Side-chain changes in a minibinder against ZapA

The target is cell division protein ZapA from Alphaproteobacteria.

Target sequence: MPEVAINIGDKKFTVTCQPGEESALEFAAGLLNDEASYLISQIGQLSEQKLLLMSALMLADKMATTTEKMTKCEKALEEALNKVQQLEKAESQINTGSVDSELLIQLENIAEKAEKLAAKVSS

Starting binder sequence: SFSPEERAALMEEYDQKFDALAARVIANGGRMSAEMVDRAIKFLEVLYHLEQGDDEKAAAVLKELS

Predicted starting complex, target first:
Amino acid sequence: MPEVAINIGDKKFTVTCQPGEESALEFAAGLLNDEASYLISQIGQLSEQKLLLMSALMLADKMATTTEKMTKCEKALEEALNKVQQLEKAESQINTGSVDSELLIQLENIAEKAEKLAAKVSS
Amino acid sequence: SFSPEERAALMEEYDQKFDALAARVIANGGRMSAEMVDRAIKFLEVLYHLEQGDDEKAAAVLKELS
């Protein structure tokens, strides 16, 4: 079983992992180390227990925030795609001369009425 | 400056305050408001300065917390 040396702030750890998982472990330790390094820059030295716990909490909060943003983006994308599909369906129905032709006529009538009203006000 | 007894009591108090805040964060699904982050960092600052014997800096952080 290979051993990987990792640093979390000013603390060193040796962790055993499955062969071939070294890079994934080092990447994950790097994420935790980013939080720990920030804490040391703000506070200075901390006990190992406090440093690890606070670093883990800060990383968990960032993960929760990122997950929430991703969910909001997914919902916004779904809504936008649905709207595009609805507009494409409506456009297709206009091209085939269906019920949407009546809506277009109604819009033209509203626009004509608005122009007559504006001309009346300006004279 | 703090007496050894005062320092030990403050260290115990703020160790428990930090652990209680951490427990609240865990119970809240890992979410931390900006206020909770600031308080957590200040609890840890107090503990660090007390451990270093820097009572002046510890007292300054305690004043910010009050």

Every structure and outcome here comes from computation rather than measurement.

Against the starting design, Tyr48Ser is computed to be negative for binding. Tyr48, on the binder's second helix, rests against the target's Ile43, Gly44 and Gln45. With serine there, the binder cannot be placed with confidence, which suggests that this particular sequence relies on the ring's broad surface. The starting design remains the incumbent, the best so far.

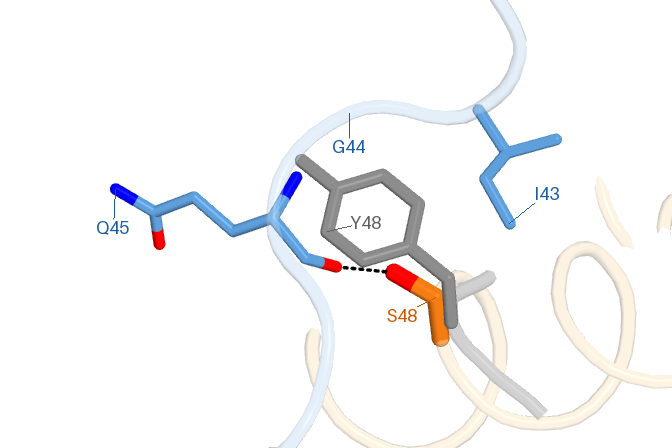
Tyr48Ser beside target Ile43, Gly44 and Gln45, with the old side chain gray, the new one orange and the target's residues blue. The close-ups each come from a single predicted structure, whose polar contacts are dashed; only those that persist from model to model count as bonds in the text.

If Glu45Gln is introduced into the binder, binding is predicted to improve. Both side chains reach from the second helix to target Ile43, but glutamine adds a hydrogen bond to the backbone of target Gln42. A neutral amide, able to donate such a bond, may suit this partly nonpolar spot better than a carboxylate. The mutant becomes the incumbent.

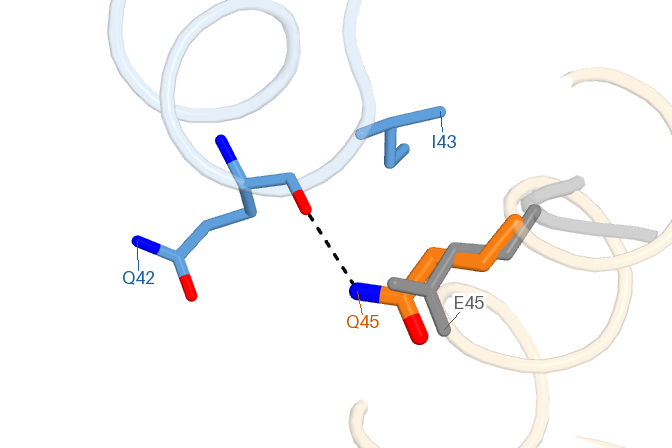
Glu45Gln with target Gln42 and Ile43.

In mutant Leu44Met, predicted binding is greatly diminished. Leu44, on the binder's second helix, nestles among target Ile43, Leu46, Lys50 and Met54, while the mutant yields no reliable complex. Methionine is also hydrophobic, so leucine's branched shape probably matters. Leu44 stays.

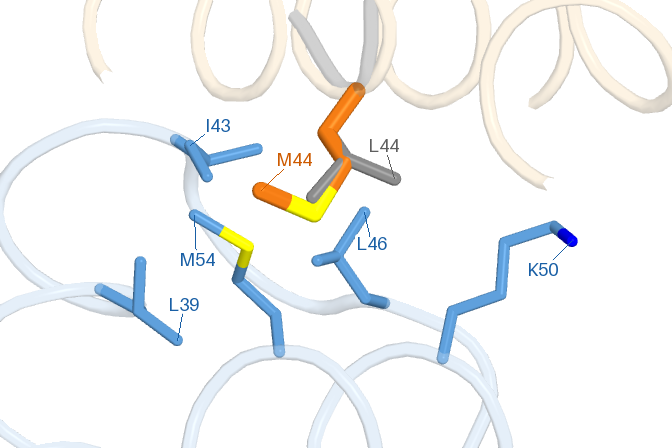
Leu44Met among target Leu39, Ile43, Leu46, Lys50 and Met54.

Gln45His is evaluated for its effect on binding, and the prediction is unfavorable. Like glutamine, histidine touches target Ile43 and hydrogen-bonds to the backbone of target Gln42. The contacts therefore do not explain the loss, and that bond alone is evidently not enough. The incumbent keeps Gln45.

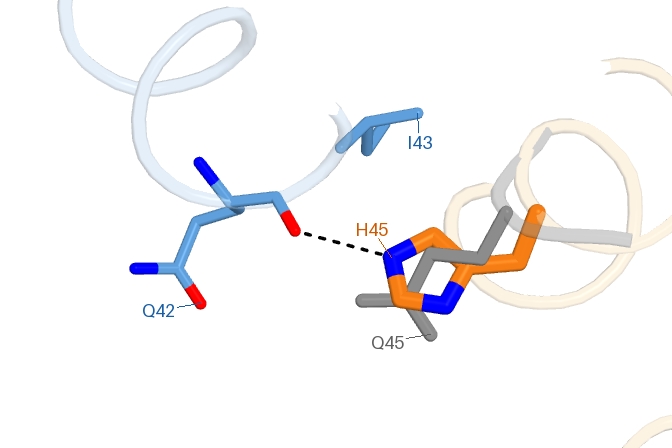
Gln45His with target Gln42 and Ile43.

After Phe18Glu, modelled binding of the target deteriorates sharply. In the incumbent, Phe18 extends from the first helix onto target Lys50 and Met54. The mutant has no dependable bound arrangement. Although glutamate could in principle pair with lysine, this patch seems to need a nonpolar surface against the methionine and the lysine's hydrocarbon stem. Phe18 is retained.

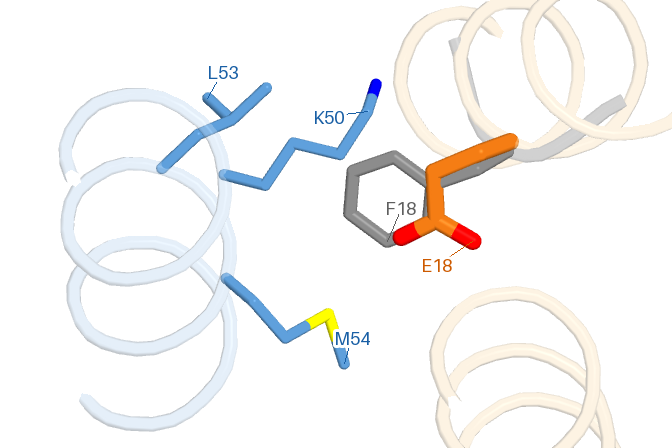
Phe18Glu facing target Lys50, Leu53 and Met54.

For Ile41Trp, the predicted direction of binding is steeply downward. Ile41, on the binder's second helix, meets target Ile43, whereas tryptophan also spreads over target Tyr38, Leu39 and Gln42. Meanwhile binder Met32 leaves target Met54, and binder Gln45 loses its hydrogen bond. The bulky ring may win its extra contacts by disturbing the fit elsewhere. The change is dropped.

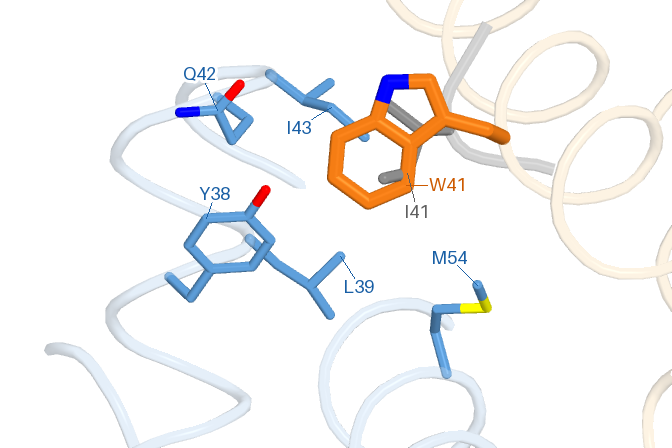
Ile41Trp among target Tyr38, Leu39, Gln42, Ile43 and Met54.

Against the incumbent carrying Gln45, Tyr48Ser is computed to be positive for binding. The ring's contacts with target Ile43, Gly44 and Gln45 give way to hydrogen bonds from serine to the backbone of target Ile43 and Gln45. A small hydroxyl plausibly fits close to the main chain where the target's helix runs into a loop. The same change lost when the binder had Glu45, so its effect depends on the neighbor one helical turn away. The new incumbent carries both Glu45Gln and Tyr48Ser.

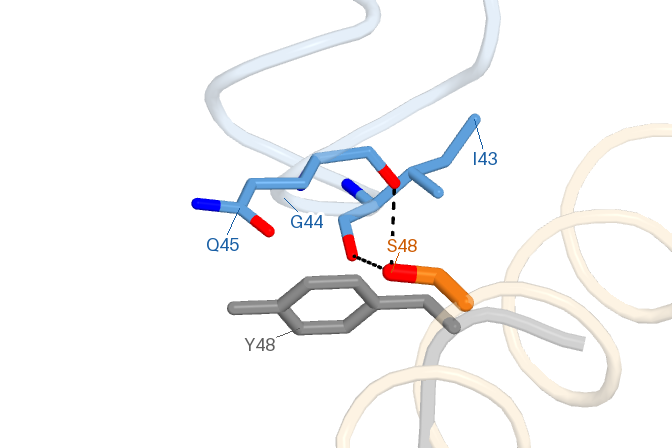
Tyr48Ser with target Ile43, Gly44 and Gln45.

If Ser66Asn is introduced, binding is expected to stay about the same. This is the binder's last residue, and neither side chain holds a lasting contact with ZapA. Binder Ser48 loses its hydrogen bond to target Ile43, at no apparent cost. The incumbent stands.

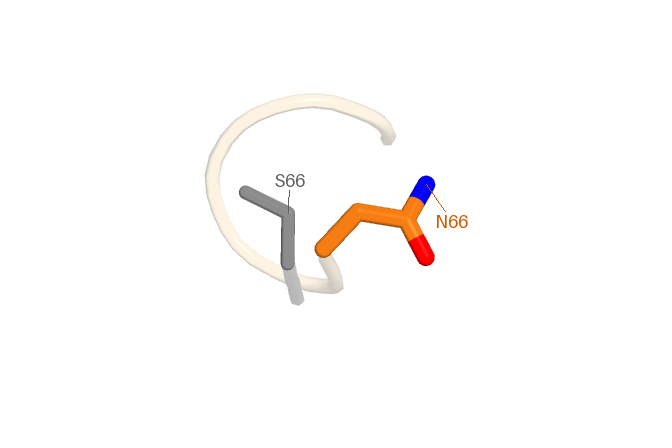
Ser66Asn, with no target residue near enough to draw.

In mutant Val37Arg, predicted binding is enhanced. Val37, on the binder's second helix, sits against target Met58, while arginine only grazes target Met54 and Met58. Binder Arg31 also loses contact with target Ala64. These contacts do not account for the gain, though a positive charge may be welcome near the target's acidic Asp61. Arg37 joins Gln45 and Ser48 in the incumbent.

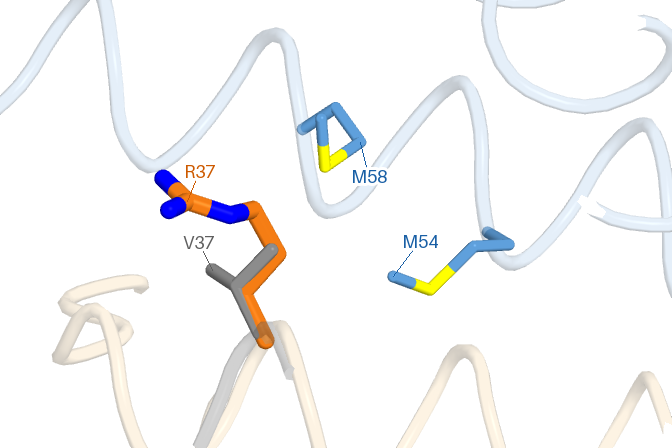
Val37Arg with target Met54 and Met58.

Arg31Tyr is assessed for its effect on binding, and the computed call is neutral. Arg31, in the loop between the binder's helices, forms a salt bridge with target Glu68. Tyrosine instead hydrogen-bonds to that glutamate and leans on target Ala64, apparently an even trade. Arg31 stays.

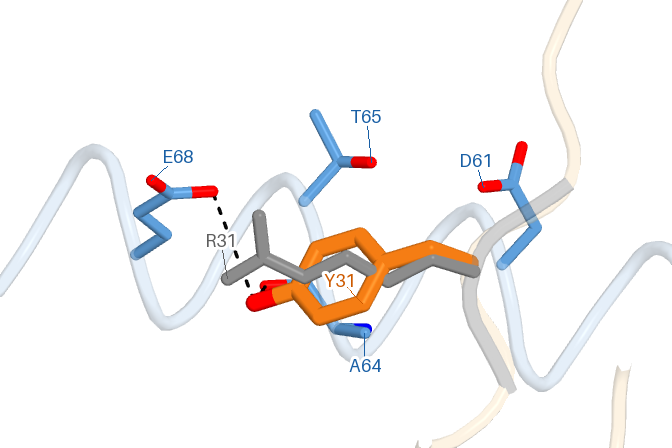
Arg31Tyr near target Asp61, Ala64, Thr65 and Glu68.

After Leu44Lys, predicted binding deteriorates severely. Leucine's fit among target Ile43, Leu46, Lys50 and Met54 gives way to a complex too uncertain to interpret. A likely reason is that lysine brings both a different shape and a charge into a largely nonpolar site, next to the target's own lysine. The change is discarded.

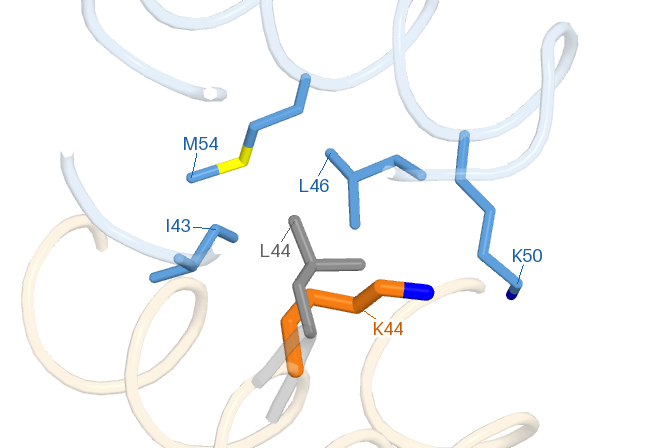
Leu44Lys among target Ile43, Leu46, Lys50 and Met54.

With Gln45Pro, computed binding moves far downward. Proline still touches target Ile43 but cannot donate a hydrogen bond to target Gln42, and it probably distorts the binder's second helix. Contacts shift widely: binder Asp19, Ile26 and Ala40 part from target Lys50, Leu57 and Met54, respectively. Binder Arg31 meets target Ala64, binder Leu47 meets target Lys50, and binder Arg37 forms a salt bridge with target Asp61, but these gains do not compensate. The incumbent keeps Gln45.

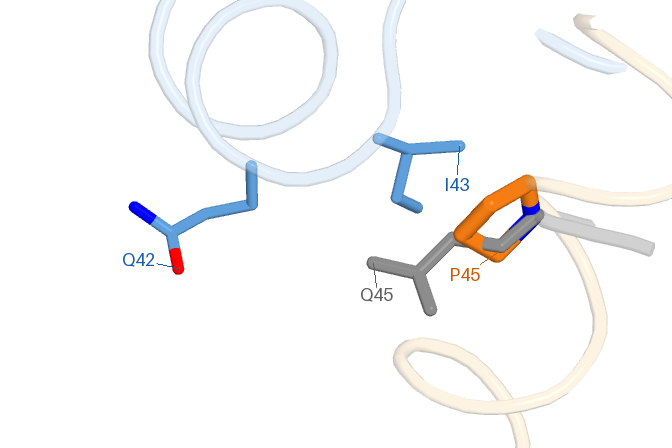
Gln45Pro with target Gln42 and Ile43.

Compared with the incumbent, Leu44Phe is computed to be strongly negative for binding. The ring reaches the same target residues as leucine: Ile43, Leu46, Lys50 and Met54. Elsewhere, binder Ile26 comes off target Leu57 and binder Gln45 loses its hydrogen bond, while binder Arg31 gains target Ala64 and binder Arg37 pairs with target Asp61. The larger side chain may wedge the binder into a poorer fit. Leu44 is retained.

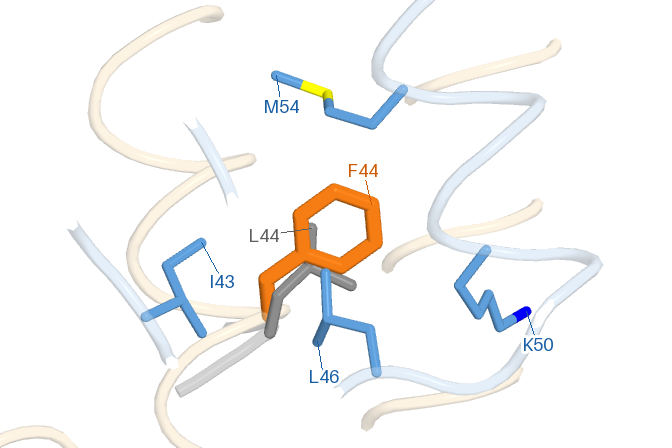
Leu44Phe among target Ile43, Leu46, Lys50 and Met54.

If Ala40Leu is introduced, binding is predicted to change little. Either residue contacts target Met54 from the binder's second helix. With leucine, binder Val25 loses target Leu57 and binder Met32 loses target Met54, so any benefit of the extra bulk may be offset. Ala40 stays.

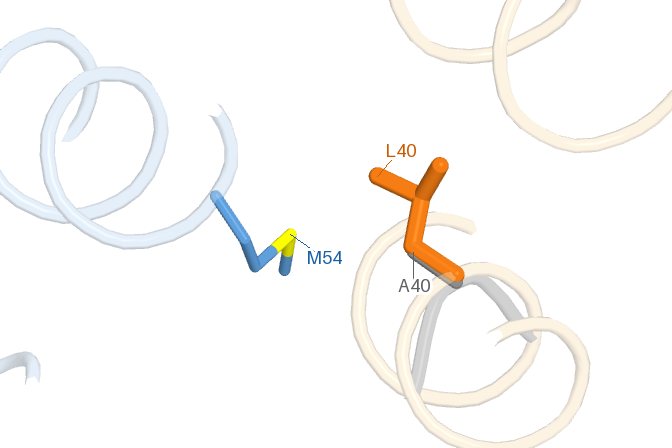
Ala40Leu beside target Met54.

In mutant Leu47Phe, modelled binding is preserved. Leu47, on the binder's second helix, only brushes target Lys50, and phenylalanine finds no consistent partner. Binder Ile41 picks up target Leu39 as binder Val25 lets go of target Leu57. Position 47 appears peripheral, and the incumbent is unchanged.

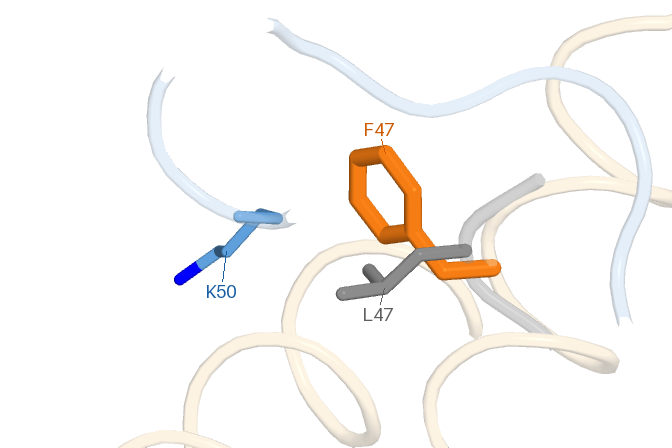
Leu47Phe near target Lys50.

Met36Glu is evaluated for its effect on binding, and the prediction is neutral. Although this position lies on the binder's second helix, neither residue steadily engages the target, which probably explains why the new charge is tolerated. The change is not carried forward.

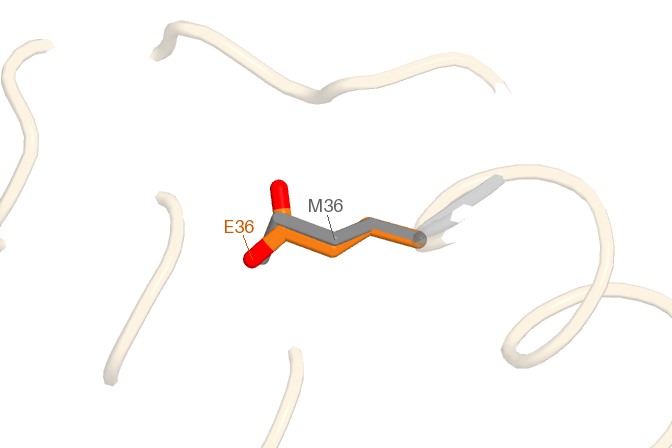
Met36Glu, with no target residue close enough to show.

After Asp19Glu, predicted binding remains comparable. Asp19, on the binder's first helix, forms a salt bridge with target Lys50 that the longer glutamate does not maintain. The bridge seems dispensable, perhaps because binder Asp15 pairs with the same lysine. The incumbent keeps Asp19.

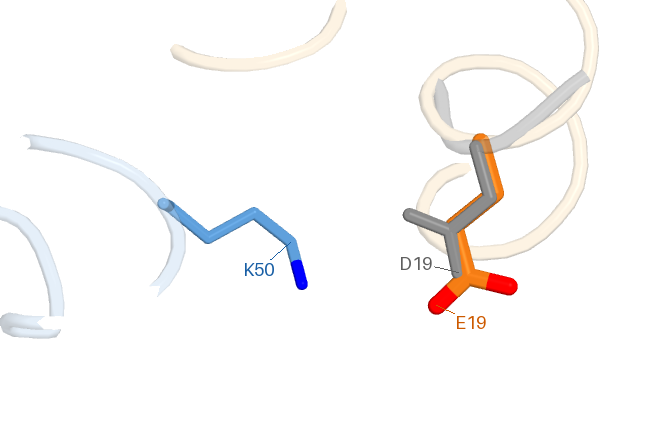
Asp19Glu near target Lys50.

For Gly29Leu, the expected direction of binding is sharply downward. Gly29, in the binder's connecting loop, skims target Ala64, whereas leucine presses on target Ala60 and Asp61. The backbone of binder Gly30 gains a hydrogen bond to target Asp61, and binder Leu21 and Leu47 reach target Met54 and Leu46, respectively. However, the salt bridges from binder Asp19 and Arg31 break, and binder Met32 leaves target Met54. The loop may need glycine's small size or flexibility to seat the binder well. Gly29 stays.

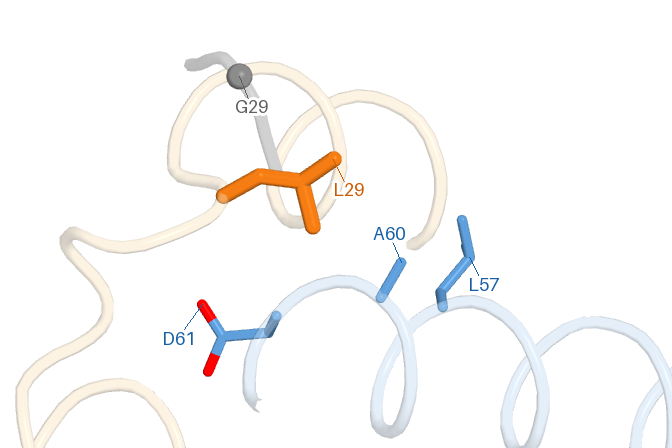
Gly29Leu near target Leu57, Ala60 and Asp61, with the old binder laid onto the new pose.

The best design overall carries Val37Arg, Glu45Gln and Tyr48Ser. Its predicted binding is far better than that of the starting design, and its interface is modelled with confidence.

Final binder sequence: SFSPEERAALMEEYDQKFDALAARVIANGGRMSAEMRDRAIKFLQVLSHLEQGDDEKAAAVLKELS

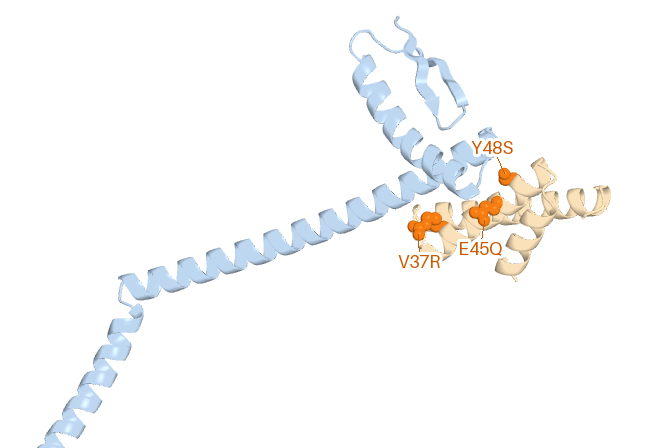
The whole final complex, with the target pale blue, the binder pale orange and the side chains that differ from the start as orange spheres.

The predictions favor a binder that covers ZapA's nonpolar surface with closely fitted side chains. Binder position 44 prefers leucine among target Ile43, Leu46, Lys50 and Met54, and position 18 prefers phenylalanine to an acid over target Lys50, Leu53 and Met54. Binder Ile41 covers target Ile43, while position 40 accepts alanine or leucine against target Met54. Binder Val25, Ile26 and Met32 gather around target Leu57, with the Met32 backbone hydrogen-bonded to target Asp61, though no mutant tests these three directly.

Around this core, the predictions favor polar residues: glutamine at binder position 45 and, with that in place, serine at 48, both hydrogen-bonded to the target's backbone. Arginine is preferred to valine at 37, for reasons the contacts leave unclear. Salt bridges to target Lys50 and Glu68 flank the site, but the one from binder Asp19 can be lost, and the one from binder Arg31 exchanged for other contacts, with little predicted effect.

The changes to avoid in the binder are charge at 18 or 44, even a hydrophobic substitute such as methionine or phenylalanine at 44, added bulk at 29 or 41, and histidine or proline at 45. On this target, predicted binding seems to depend more on how well a side chain fits than on how many residues it touches.